# Shaping a nanobody against a tick BEN domain protein

The target is a BEN domain-containing protein from Ixodidae.

Target sequence: MKSRMAAGPAVVNAGAAEAGGASLKFGTTVCPAIRMVRLNSTTPSVYTQELAEMVFGNETLGRCCLRGSTAGKEALDKSTVDDIIVHVLTKFSNLTESDVRGYLRRKCNNAATALKKNGACG

Starting nanobody, numbered sequentially along the chain: EVQLVESGGGLVQPGGSLTLSCAASGFTVSSSNTAWYRQAPGKKRELVAAITISGLTAYMDSVKGRFTISRDNAKNSVYLQMNSLRAEDTAVYYCARFREGDNGERSWGQGTLVTVSS

The predicted pose of the binder on its target:
């Protein structure tokens, strides 16, 4: 049984007191605060996938996979993936590490499909 | 055996500060992602702050700007500096590490109680 990590209060951002915010770094990729606030945060899945695109880029996401090894694909940088997972888990309540890894895997699969000439790889 | 021992909790007034400590053994904090969780009475345990191997720190929104997670690799310890404490921060605080692909072997320590009350 998967346990929920947290059921916290509604997220309230009082950004007026801290206008500008801080840049975040995922692995070696620096994401400016302005770009972070523009991410679609309506659901964890959309947020994670947009963040992954910003951090890795669609070409890298399409050529790599979350764990690597199968069919010669390289794994995404583990330190960068872990940074994304931690960030997403702190931004949304009631998620597990497995949930976030699932969102990332979906993004890799979709990006790989976009790179192939014949469409989806099954 | 992997062990994480929390300490530093106590009773403080609103607006006060506390530093929580987490002494780790059986693994190296610099080689693991670690986090602080908390559980208030009658509520589910929630992730408060985390620090990754690469040094990324992340915080739940309600503590951002007030709490700071850090680690001391020489002492193999993780810390949570809590400032501007509010009644809603009252909880038992736990230290744990993230575990890739592993579910069901995470055991929680006893935690350390933080009570914020006037």
């Amino acid at each position: 049984m998967k346990s929920r990590m947290a059921a916290g209060p509604a997220v309230v951002n009082a950004g007026a007191a801290e206008a500008g915010g801080a840049s975040l770094k995922f692995g070696t990729t620096v994401c400016p605060a302005i770009r972070m606030v523009r991410l679609n945060s309506t659901t964890p899945s959309v947020y994670t996938q947009e963040l992954a695109e910003m951090v890795f880029g669609n070409e890298t996401l399409g050529r790599c996979c979350l764990r690597g090894s199968t069919a010669g694909k390289e794994a995404l940088d583990k330190s960068t993936v872990d940074d994304i997972i931690v960030h997403v888990l702190t931004k949304f309540s009631n998620l597990t590490e497995s949930d976030v890894r699932g969102y990332l895997r979906r993004k890799c699969n979709n990006a790989a499909t976009a790179l192939k000439k014949n469409g989806a790889c099954g | 055996e992997v062990q994480l021992v929390e300490s530093g909790g106590g009773l403080v007034q609103p607006g006060g500060s506390l530093t929580l400590s987490c002494a780790a053994s059986g693994f190296t904090v610099s080689s693991s992602n670690t986090a602080w969780y908390r559980q208030a009475p009658g509520k589910k345990r929630e992730l408060v702050a985390a620090i990754t191997i690469s040094g990324l720190t992340a915080y739940m929104d309600s503590v951002k700007g007030r709490f700071t997670i850090s680690r001391d690799n020489a002492k193999n310890s993780v810390y949570l500096q809590m400032n501007s404490l509010r009644a809603e921060d009252t909880a038992v605080y736990y230290c744990a590490r993230f575990r890739e692909g592993d579910n069901g072997e995470r055991s929680w320590g006893q935690g350390t109680l933080v009570t914020v009350s006037s």

All structures and binding changes here are computed predictions, not measurements.

## CDR2 and CDR3 along the target's helices

Binder Ala58, in CDR2, rests on target Val86 and Thr90, while Phe98, in CDR3, lies against target Val86, Leu89 and Glu97. What happens with Ala58→Tyr and Phe98→Glu?

Prediction: The mutant comes out far behind the starting design, which remains the baseline, and has no reliable pose. Tyrosine may crowd the helix, or glutamate may bury a charge against nonpolar side chains.

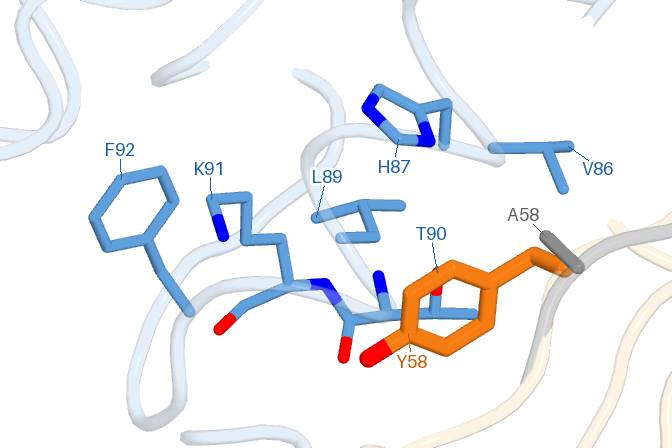
Ala58→Tyr near target Val86, His87 and Thr90, with the old side chain gray, the new one orange and target residues blue. Throughout, dashed lines are the polar contacts of just the one model drawn; a bond that most other predictions lack is treated as absent in the text.

Binder Ser54, in CDR2, hydrogen-bonds to target Asp83. How does Ser54→Phe fare alongside Phe98→Arg, which replaces the ring on target Val86 and Leu89?

Prediction: It falls far behind, and its placement is uncertain. Phenylalanine lacks serine's hydroxyl and arginine brings charge to a greasy patch, so either could be responsible.

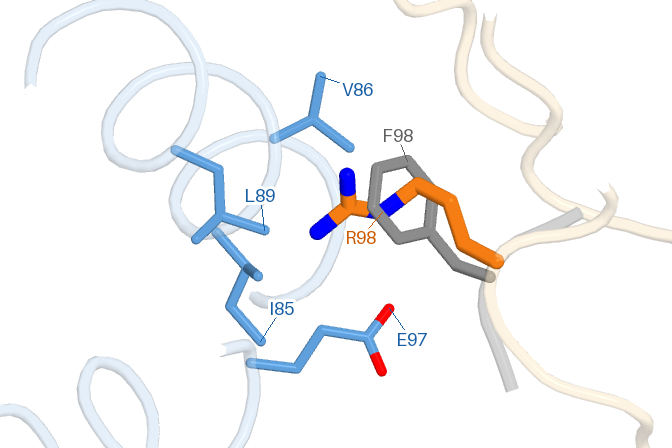
Phe98→Arg beside target Val86, Leu89 and Glu97.

What if Phe98→Val keeps that same contact nonpolar, while Asn103→Gln changes a CDR3 residue with no stable target partner?

Prediction: This pair also lands far behind, with no dependable pose. Valine may be too short to cover the surface that the ring reaches, though the two substitutions are not separated.

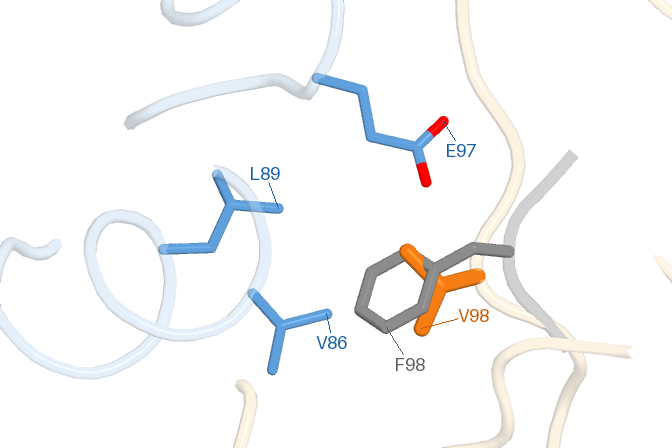
Phe98→Val facing target Val86, Leu89 and Glu97.

What does Asn103→Ser do alone, at that same unengaged binder position?

Prediction: The mutant comes out about level and is not kept. The pose shifts, but serine finds no lasting contact either. This tolerance points toward Phe98→Val as the cause of the previous loss, although glutamine at 103 is untested alone.

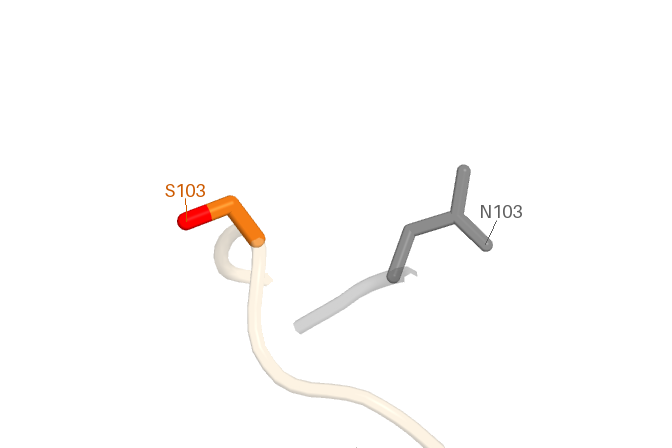
Asn103→Ser, with no target residue near enough to draw.

## CDR2 between target Phe26 and Thr90

Binder Leu56 leans on target Phe26 and Asp83, and Arg106, in CDR3, grazes target Glu97. Where do Leu56→Ile and Arg106→Gly leave the design?

Prediction: It ends up behind the baseline, without a trustworthy pose. Isoleucine branches nearer the backbone and may fit less well, while glycine may loosen CDR3.

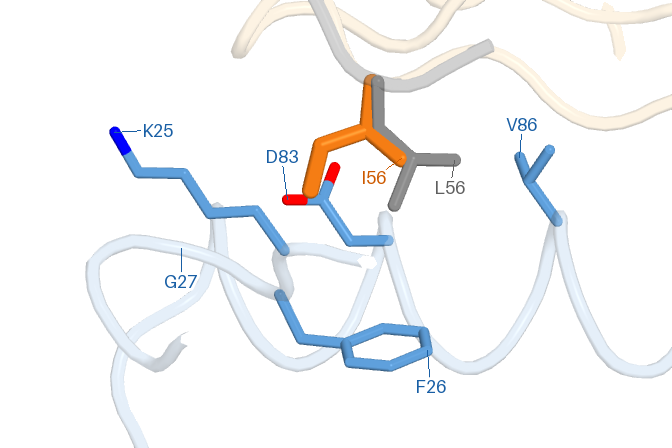
Leu56→Ile near target Phe26, Asp83 and Val86.

What follows from Leu56→Asp, at the contact with target Phe26 and Asp83, together with Ala58→Thr, over target Val86 and Thr90?

Prediction: The mutant trails by a wide margin and cannot be placed with confidence. A plausible cause is the new aspartate, which gives up nonpolar packing and puts a negative charge beside target Asp83. The threonine's own effect is unknown here.

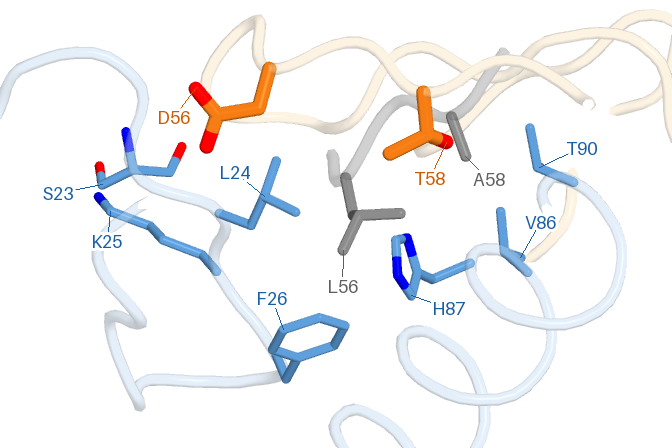
Ala58→Thr and Leu56→Asp with target Leu24, Phe26, Val86, His87 and Thr90.

Binder Tyr59, in CDR2, only brushes target Thr90. Does Tyr59→Asn make a difference?

Prediction: This single substitution puts the design far behind, with no settled pose. So light a contact does not explain the loss; the ring may instead support the nanobody's own structure.

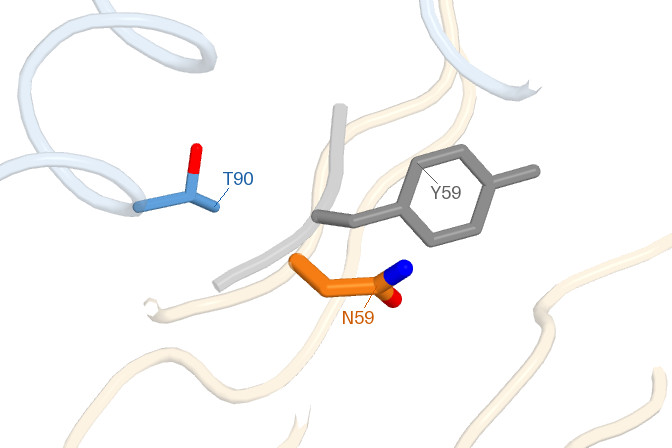
Tyr59→Asn beside target Thr90.

Binder Leu56 meets target Phe26 and Asp83, and binder Phe98 meets target Val86, Leu89 and Glu97. How do the neutral amides of Leu56→Gln and Phe98→Asn compare?

Prediction: They come out far behind, and the binding position is unclear. Even without added charge, polar groups are probably poor replacements at one or both of these largely nonpolar contacts.

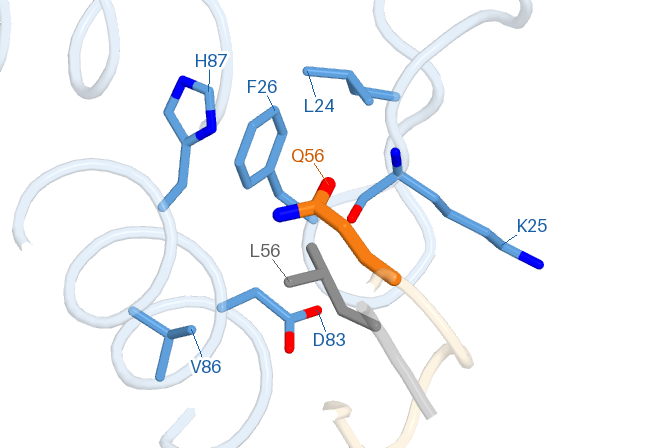
Leu56→Gln among target Leu24, Phe26, Asp83 and Val86.

## The CDR2 turn near target Asp82 and Asp83

Binder Ile53 has no consistent contact with the target. What is the effect of Ile53→Arg?

Prediction: The mutant comes out ahead and becomes the baseline. The pose shifts, and Arg53 forms a salt bridge with target Asp82. Its long, positive side chain appears to reach an acidic spot on the helix that isoleucine cannot use.

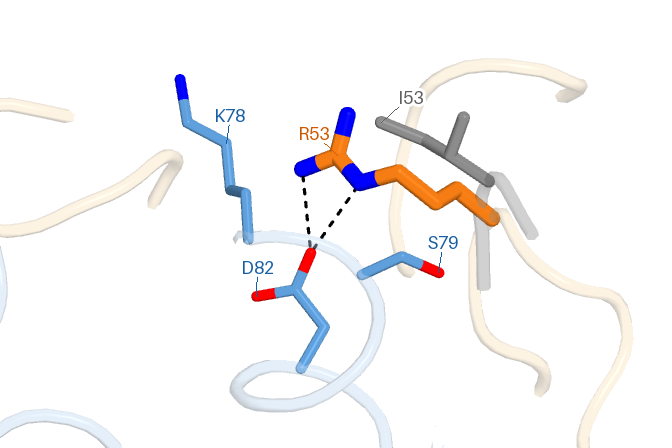
Ile53→Arg near target Lys78, Ser79 and Asp82.

In this baseline, binder Thr52 hydrogen-bonds to target Asp83 and touches Val86, while binder Ala58 sits against target Thr90. What comes of Thr52→Val with Ala58→Glu?

Prediction: The pair drops far behind and yields no reliable pose. Valine has threonine's shape but no hydroxyl, so a lost hydrogen bond may matter. Glutamate could also be too long or too charged for its site.

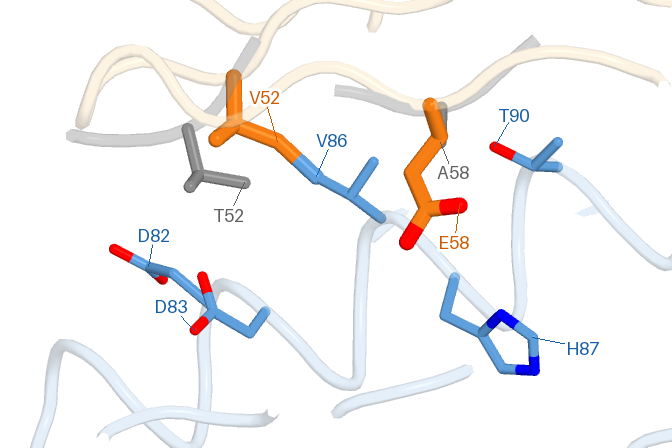
Ala58→Glu and Thr52→Val along target Asp83, Val86, His87 and Thr90.

Binder Gly55 makes no regular target contact. How does the design respond to Gly55→Phe?

Prediction: It finishes far behind, its pose unresolved. No lost contact accounts for this. Glycine permits backbone angles that other residues resist, and the CDR2 turn may depend on them.

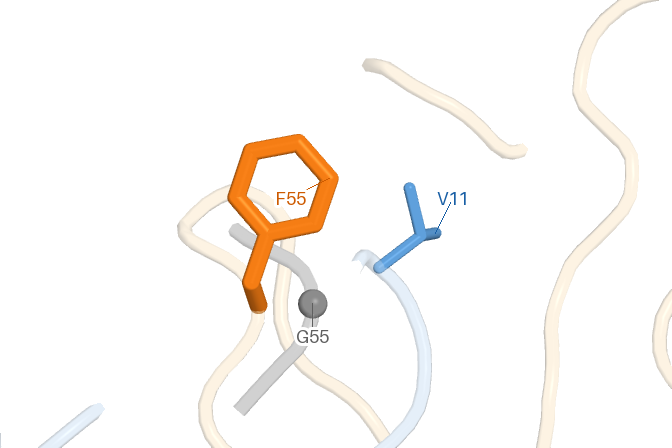
Gly55→Phe near target Val11.

What about the smaller Gly55→Ala, joined by Phe98→Asn at the contact with target Val86, Leu89 and Glu97?

Prediction: Again the mutant is far behind, with no credible placement. Even a methyl group might strain the turn, but losing the Phe98 ring could be enough by itself.

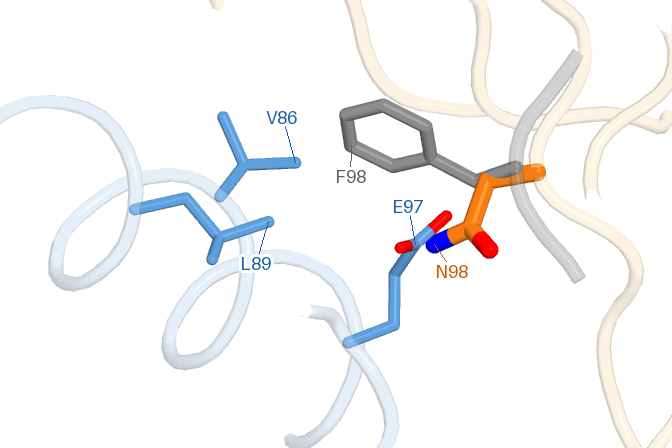
Phe98→Asn opposite target Val86, Leu89 and Glu97.

Thr52→Arg puts a positive charge where the binder's threonine bonds to target Asp83 and touches Val86. How does it compare?

Prediction: Arginine leaves the design far behind and without a clear pose. Although its charge complements the aspartate, it probably lacks room. Both mutants at this position are consistent with a need for a small side chain bearing a hydroxyl.

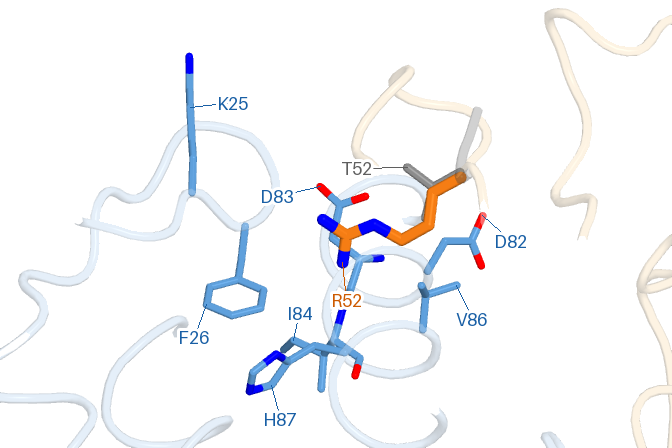
Thr52→Arg amid target Phe26, Asp82, Asp83 and Val86.

## Binder position 58 and the surrounding loops

Binder Ala58 rests on target Thr90, and Gly101, in CDR3, just reaches target Arg101. What do Ala58→Asn and Gly101→Asp bring?

Prediction: The mutant moves ahead, and both substitutions join Arg53 in the baseline. Asn58 hydrogen-bonds to target His87 and fits against it and Thr90, while Asp101 still only skims target Arg101. Elsewhere, binder Asn33 gains contact with target Val86, and binder Arg99 and Glu100 gain backbone hydrogen bonds to target Arg101. The new bond at 58 is a plausible contributor, but neither substitution is tested alone.

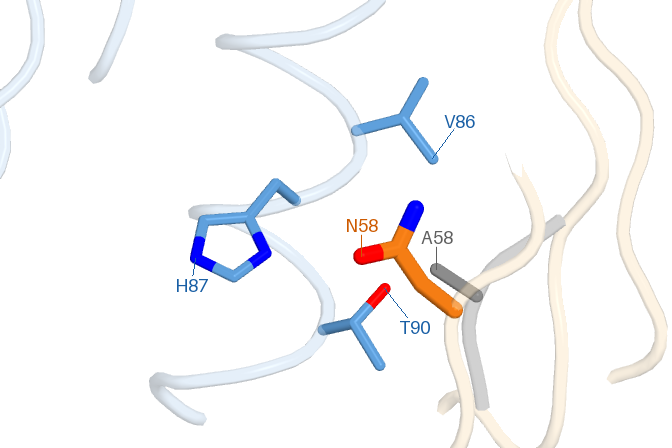
Ala58→Asn with target Val86, His87 and Thr90.

Binder Asn33, in CDR1, hydrogen-bonds to target Asp82 and presses against it and Val86. Binder Asn58 engages target His87 and Thr90. What happens with Asn33→His and Asn58→Thr?

Prediction: This pair comes out ahead and is carried forward. His33 keeps the same contacts, while Thr58 retains those of asparagine and adds target Val86. The pose shifts: binder Leu56 reaches target Leu24, and binder Asp61 forms a salt bridge with target Lys91, though binder Lys64 brings a like charge near that lysine.

Binder Arg99 loses its backbone bonds to target Glu97 and Arg101, and binder Asp102 loses a salt bridge to target Arg101. Better packing may outweigh these losses, with the credit undivided between the substitutions. Threonine's presence here also suggests that Leu56→Asp drove the earlier loss when paired with Ala58→Thr.

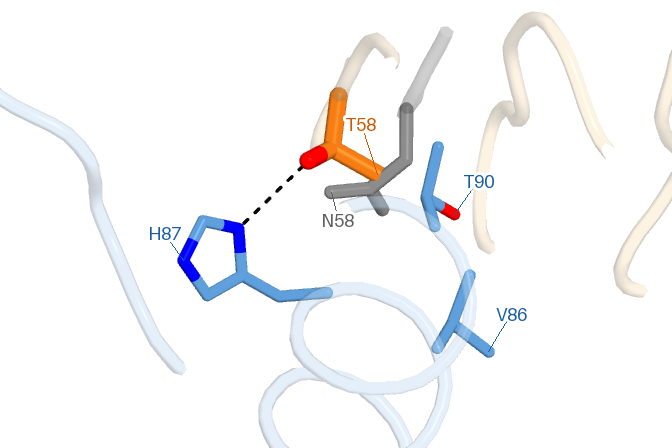
Asn58→Thr against target Val86, His87 and Thr90.

Binder Leu56 now contacts target Leu24, Phe26 and Asp83, while Asp102, in CDR3, lightly touches target Glu97 and Ser98. How do Leu56→Ile and Asp102→Arg fare?

Prediction: They fall far behind, with no dependable pose. Both mutants containing Ile56 lose ground, which suggests that leucine's shape matters, though each also alters CDR3. Here the new arginine might be repelled by target Arg101.

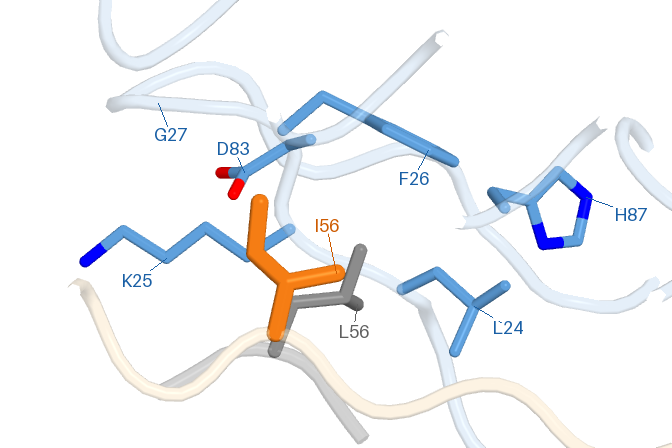
Leu56→Ile beside target Leu24, Phe26 and Asp83.

Binder Thr58 nestles against target Val86, His87 and Thr90 and hydrogen-bonds to the histidine. What does Thr58→Gly do?

Prediction: The mutant comes out far behind and adopts a different pose, in which Gly58 scarcely meets target Thr90. Removing the side chain takes away both packing and a hydrogen bond, which likely explains the drop.

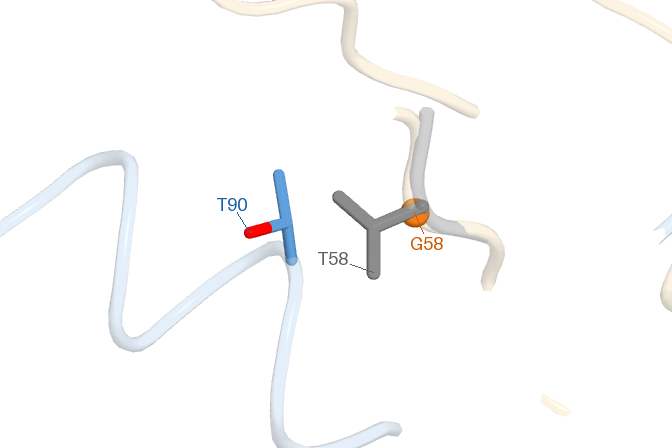
Thr58→Gly near target Thr90.

## The interface as a whole

The best design carries Asn33→His, Ile53→Arg, Ala58→Thr and Gly101→Asp. It comes out far ahead of the start in the prediction, with a confidently modelled interface.

Final sequence: EVQLVESGGGLVQPGGSLTLSCAASGFTVSSSHTAWYRQAPGKKRELVAAITRSGLTTYMDSVKGRFTISRDNAKNSVYLQMNSLRAEDTAVYYCARFREDDNGERSWGQGTLVTVSS

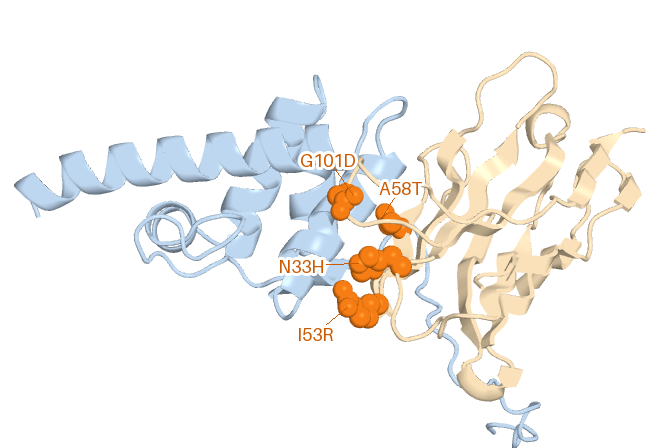
The final complex, with the target pale blue, the binder pale orange and side chains that differ from the start as orange spheres.

The predictions favor a binder that covers the target's nonpolar helical patch at Val86, Leu89 and Thr90. Binder Phe98 and the unvaried framework residue Leu47 lie there, while binder Leu56 covers target Leu24 and Phe26 on a nearby strand. An aromatic ring at 98 and leucine at 56 look preferable, although their replacements always come with a second substitution. At 58, a compact side chain that both packs and hydrogen-bonds to target His87, such as threonine, is favored.

Around that patch, the predictions favor matched polar partners: binder Thr52 and Ser54 offer hydroxyls to target Asp83, and binder His33 bonds to target Asp82. Arginine at 53 helps when introduced, though its salt bridge is not among the final contacts. Binder Asp61, Glu100 and Arg106 pair with target Lys91, Lys78 and Glu97, respectively. Like charges remain close between binder Lys64 and target Lys91, and between binder Glu100 and target Asp82.

For predicted binding, the clearest things to avoid are arginine at binder position 52, phenylalanine at 55, glycine at 58 and asparagine at 59, each very costly alone. The paired mutants also argue against polar or charged side chains at 56 and 98.